Researcher: The starting design is a nanobody against an interferon from Cypriniformes. How does it sit?

Target: MGGNYPDIKGLPFPGQLYHRIDNAKVEDQVKFLVLTLEQIIHLMDAREDMNAVQWNLKTVDHFLADLYRQASELKECVAQYHPSHKESYERKIVRHFRNLKKFLKKKEYSAQAWEQIRRVVKQHLQRMDIIASNATSFKKV

Starting nanobody: QLQLVESGGGLVQAGGSMRLSCAASRNIADSFLGWHRQAPGKQRELVAKILELSPVYADSVKGRFTISRDNTKNTVYLQMNSLKVEDTAVYYCAAMDPEEKEYYWGQGTQVTVSS

Predicted complex (target, then binder):
Amino acid sequence: MGGNYPDIKGLPFPGQLYHRIDNAKVEDQVKFLVLTLEQIIHLMDAREDMNAVQWNLKTVDHFLADLYRQASELKECVAQYHPSHKESYERKIVRHFRNLKKFLKKKEYSAQAWEQIRRVVKQHLQRMDIIASNATSFKKV
Amino acid sequence: QLQLVESGGGLVQAGGSMRLSCAASRNIADSFLGWHRQAPGKQRELVAKILELSPVYADSVKGRFTISRDNTKNTVYLQMNSLKVEDTAVYYCAAMDPEEKEYYWGQGTQVTVSS
């Protein structure tokens, strides 16, 4: 049963940025993962603005807790690498999430807007799983 | 089980400064910590949150407020400078315990900024 949705394909996904990260050093991959997890947490820790969606807020809390744990574990890996001074990917991902927050505000936190956000966050998480699997494998067999 | 107790609120004139404290009943080093506020007739909103890389702030308080913590005292702080009348609210400390996956809230402290 398809809905009468307007075209929702308007939310951008930064695929070229992920392509760059795929080819980056492991320490930059891990820094990107930590930063992006924290951006997702900041975006989604907005329960006071979720009144329009029918999401289980306990499930959202569990989701946020799991992301925070993953960021903490990955941050420990970053402490073992020398810092990279490549900052362009940091600015690009932060700008992307800032635009997602602006989109939510523009749509007055409607249920449709939140569902679009969930879809793009899912895309990020799926893509990040691939990077995390590759980055944490020290044996490339 | 985790108890959070805010202190440091009160009456202050616009342009002034105030420091809020939040004492936790147990270790919060691995907790997801923040400050929220609720003005009369409005929804509670995020003010500041401590994350792994750097703190984040609401746009309305950036450059004026600073969140910090002292894990040896199990305490979170909010330094509020250049206060405005619109900062008048009840301020709540919040913590997410990632093992229990629960949000914990303090009872709040009133901050009133007079012109």

Modeller: It lies on a mostly helical surface. Numbering each chain sequentially, CDR2 covers the target's V34, L35, E38, I41 and H42, CDR1 meets target I41 and Y68, and CDR3 reaches target D45 and the helix around D61. Structures and outcomes here are computed rather than measured, with each effect reflecting a prediction model's assessment of the interface.

Researcher: What does S31M in CDR1 do?

Modeller: It is predicted to be harmful. Serine only grazes target Y68, yet with methionine the model cannot place the binder reliably. So faint a contact does not explain the loss.

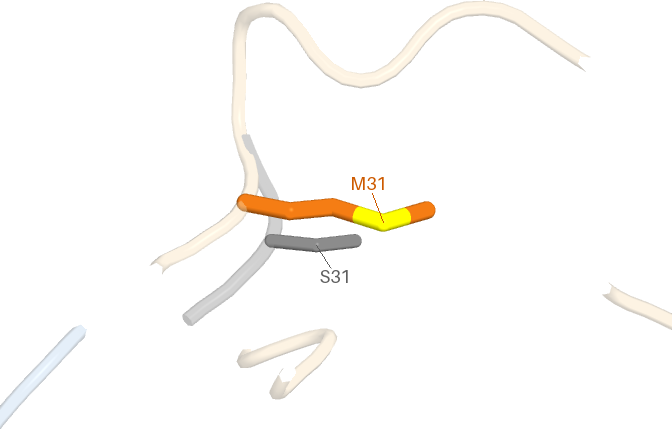
S31M, with no target residue near enough to draw; close-ups show old side chains in gray, new ones in orange and target residues in blue. Here and below, any dashes link polar atoms that lie close in one sampled model; the discussion ignores those that don't recur across predictions.

Researcher: And Y103N in CDR3?

Modeller: The variant is far less likely to bind, by the model. Tyrosine hydrogen-bonds to target D45 and rests against D45 and D61. Asparagine yields no dependable pose, and is probably too short to do the same.

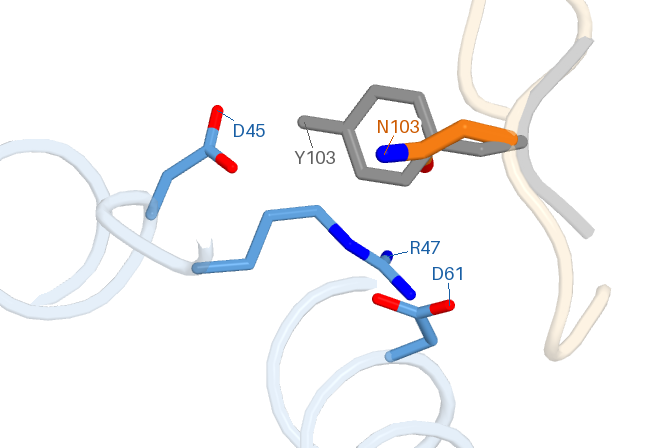
Y103N laid onto the earlier pose, with target D45, R47 and D61.

Researcher: How does F32H in CDR1 fare?

Modeller: It is predicted to be very harmful. Phenylalanine lies against target I41 and Y68, while the histidine variant's placement is uncertain. A more polar ring may suit that hydrophobic patch poorly.

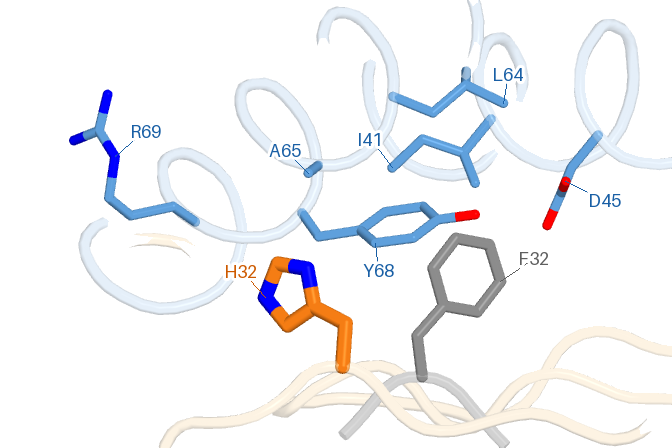
F32H among target residues including I41, L64 and Y68.

Researcher: What about E52P in CDR2?

Modeller: Binding is much less likely, by the model. Glutamate forms a salt bridge with target K75, hydrogen bonds with Y68 and S72, and backbone hydrogen bonds with E38 and K75. Proline lacks both the charge and a backbone NH, which may explain why no clear pose emerges.

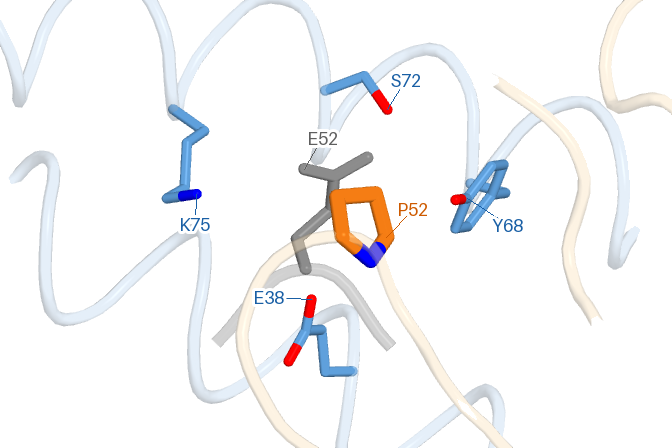
E52P laid onto the earlier pose, with target E38, Y68, S72 and K75.

Researcher: K101Y, in CDR3?

Modeller: That mutation is predicted to be strongly harmful. Lysine lies along target H62 and A65 and pairs with D66, though close to the positive R69. Tyrosine leaves the docking unresolved, so losing the salt bridge or adding bulk may outweigh any relief from repulsion.

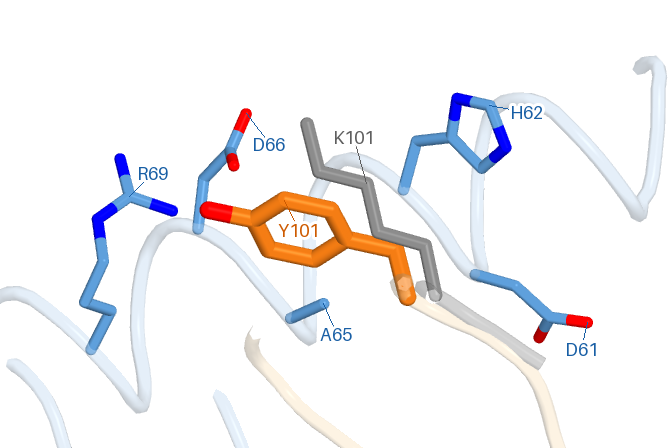
K101Y laid onto the earlier pose, near target H62, A65, D66 and R69.

Researcher: What happens with Y103F?

Modeller: By the model, it is far less likely to bind, and has no trustworthy pose. Phenylalanine keeps the ring but lacks the hydroxyl, suggesting that tyrosine's hydrogen bond to target D45 matters.

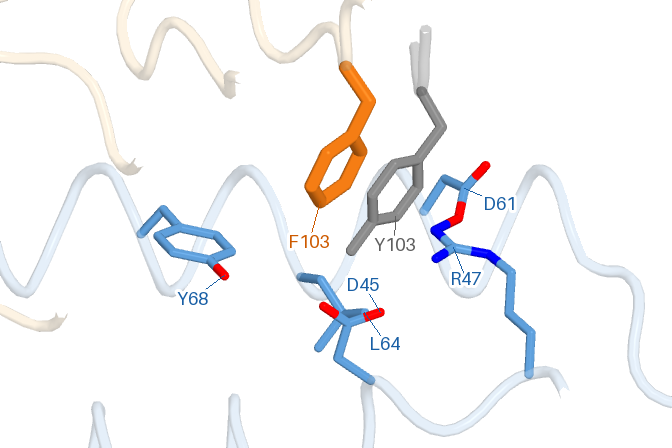
Y103F near target D45, R47 and D61.

Researcher: And E52F?

Modeller: It is predicted to be very harmful, so the start remains the running best. No reliable arrangement appears, plausibly because a nonpolar ring cannot replace glutamate's bonds to target S72 and K75.

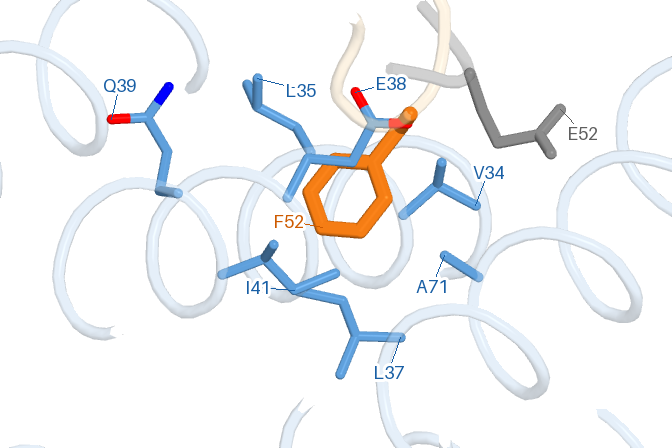
E52F laid onto the earlier pose, near target V34, L35, E38 and I41.

Researcher: How about F32L?

Modeller: This is predicted to be helpful and becomes the running best. Leucine keeps the contact with target Y68 but gives up I41, while the binder's framework Q43 now touches target E48. Given the histidine result, a smaller side chain that stays hydrophobic may let the binder settle better.

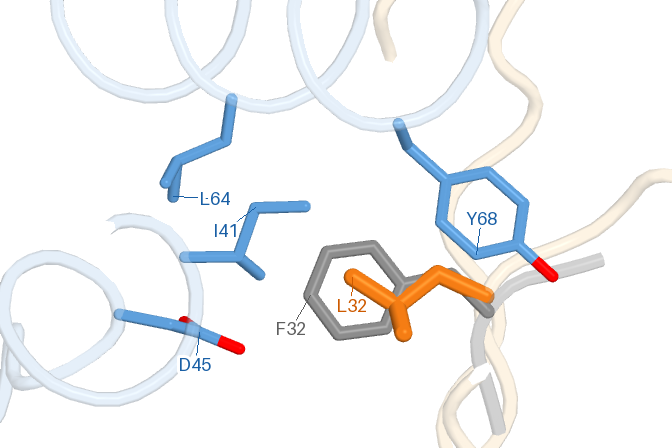
F32L with target I41, D45, L64 and Y68.

Researcher: With F32L carried forward, what does M96V in CDR3 do?

Modeller: It makes binding far less likely, by the model. In the running best, methionine leans on target L64 and A65. The valine variant cannot be placed with confidence; its short, branched side chain may not reach that helix.

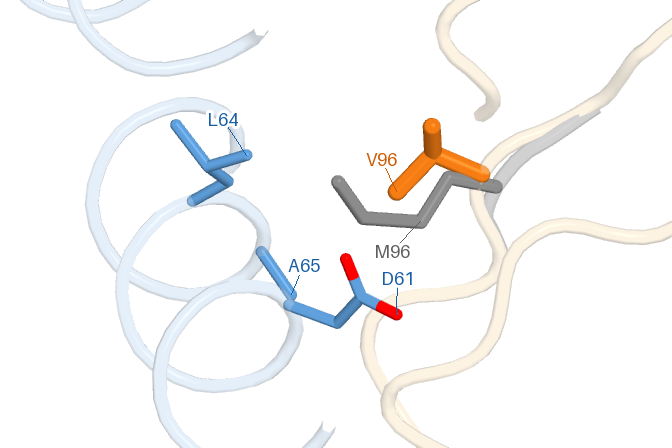
M96V laid onto the earlier pose, with target D61, L64 and A65.

Researcher: And E52T on the same background?

Modeller: That trial is predicted to be strongly harmful. Glutamate here hydrogen-bonds to target S72, touches K75 and makes a backbone hydrogen bond with E38. Threonine gives no settled pose, suggesting that polarity without glutamate's length or charge is insufficient.

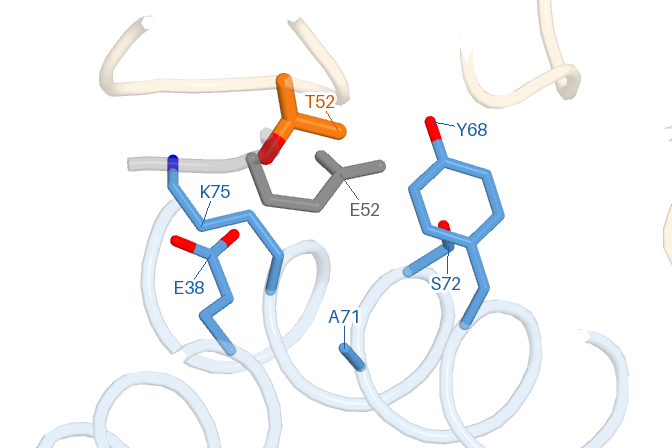
E52T laid onto the earlier pose, near target E38, S72 and K75.

Researcher: What about M96F/P98F, both in CDR3?

Modeller: The pair is predicted to be very helpful and joins the running best. Position 96 moves from target L64 and A65 to D61 and L64. Proline 98 touched target Y68 and made a backbone hydrogen bond with R69; phenylalanine instead spans I41, L64 and Y68.

CDR1 adjusts too. Binder D30 gains packing and a hydrogen bond with target Y68, binder S31 and L32 lose their contacts there, and L32 meets target D45. Binder Q43 loses a hydrogen bond to the target's E48 backbone. The rings probably cover the hydrophobic patch more fully, but neither mutation can be credited alone.

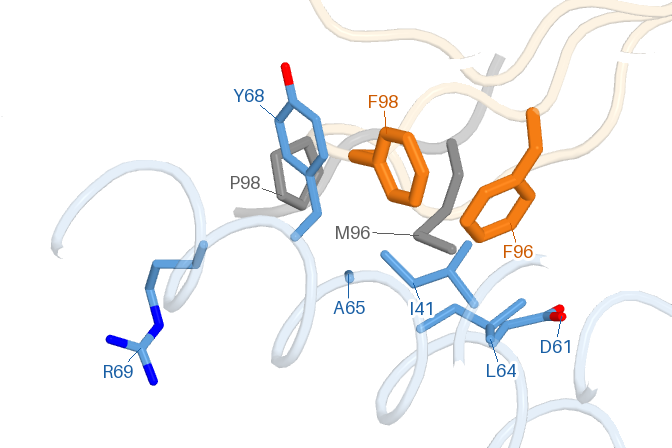
M96F/P98F near target I41, D61, L64 and Y68.

Researcher: On that design, how does E52Y/V56E in CDR2 fare?

Modeller: It is much less likely to bind, by the model, and its position is unclear. Glutamate 52 paired with target K75, and valine 56 rested on target H42. Losing the salt bridge or putting charge into that packing site could each be responsible.

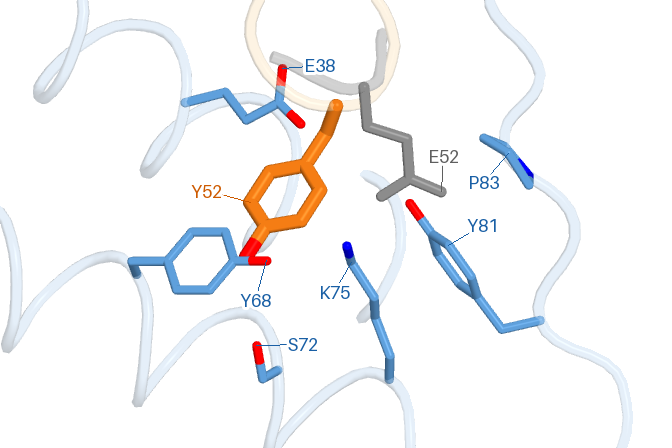
E52Y laid onto the earlier pose, near target E38, Y68, S72 and K75.

Researcher: And P55S in CDR2?

Modeller: It is predicted to be helpful and is carried forward. Proline had no consistent contact, and serine only brushes target H42. The gains are next door: binder L53 reaches target V34, and binder S54 forms backbone and side-chain hydrogen bonds with target E38. Removing proline's constraint may let the loop fit more closely.

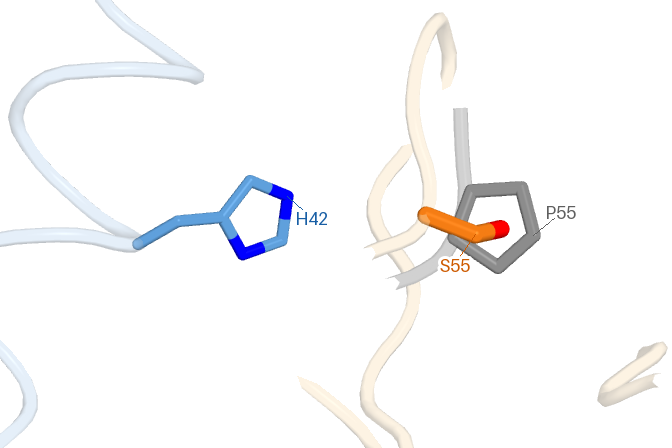
P55S with target H42.

Researcher: What does S54Q/Y103Q, across CDR2 and CDR3, do?

Modeller: The combination is predicted to be very harmful. Serine hydrogen-bonded to target E38 and H42, while tyrosine bonded to target D45 and lay against R47. Neither glutamine holds a stable contact. The binder shifts, and its K49, E52 and L53 lose contacts with target H42, E38 and V34, respectively. Both original residues may anchor the pose, but this trial cannot separate them.

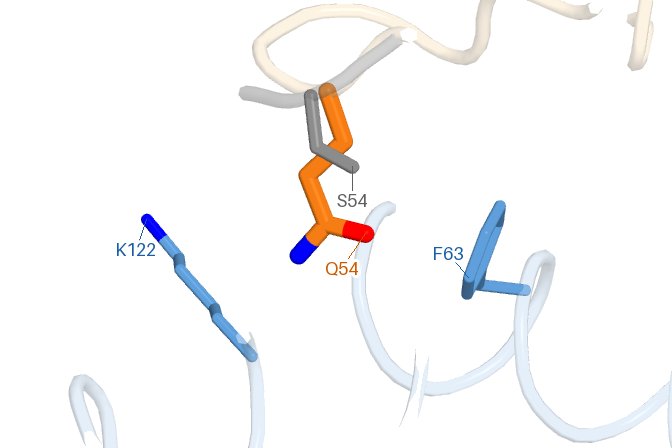
S54Q with the old binder laid onto the new pose, showing target F63 and K122.

Researcher: And F96W in CDR3?

Modeller: Binding becomes far less likely, by the model. Tryptophan keeps target D61 but trades L64 for L57. Binder K101 loses its backbone hydrogen bond with target K58, and binder Y103 its hydrogen bond to target D45. The larger ring probably displaces the loop.

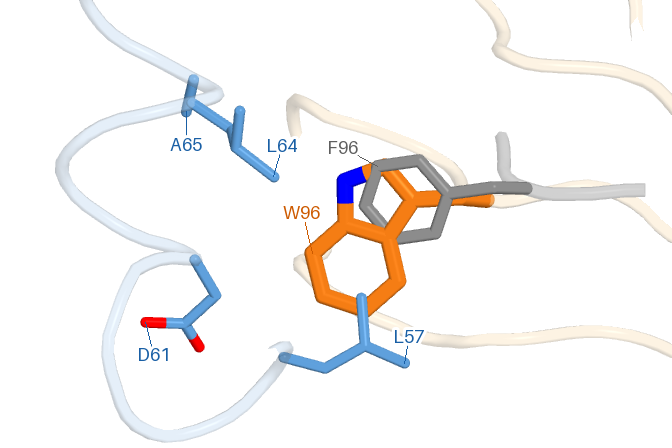
F96W with target L57, D61, L64 and A65.

Researcher: Which design is best overall?

Modeller: F32L/P55S/M96F/P98F. It is far more likely to bind than the start, by the model, and its interface is predicted with confidence.

Its sequence: QLQLVESGGGLVQAGGSMRLSCAASRNIADSLLGWHRQAPGKQRELVAKILELSSVYADSVKGRFTISRDNTKNTVYLQMNSLKVEDTAVYYCAAFDFEEKEYYWGQGTQVTVSS

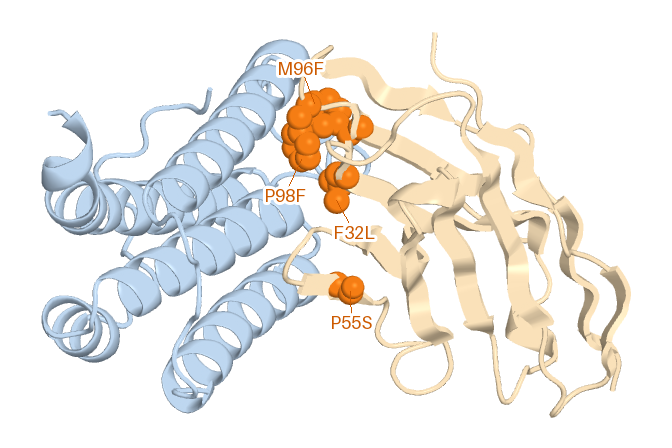
The final complex, with the target pale blue, the binder pale orange and side chains that differ from the start as orange spheres.

Researcher: What does this target want from a binder?

Modeller: The predictions favor hydrophobic cover over target I41, L64 and Y68, supplied by phenylalanines at binder 96 and 98 together, with leucine nearby at 32. Around that patch they favor specific polar partners: binder E52 for target K75, binder S54 for target E38 and H42, and binder K49 and Y103 for target D45. Serine is preferred to proline at binder 55, in a loop whose L51 and L53 rest on the target's E38 helix.

In the binder, the predictions argue against methionine at 31, histidine at 32, valine or tryptophan at 96, and tyrosine in place of K101. They also favor keeping E52 and Y103, since every variant that replaces either fares far worse.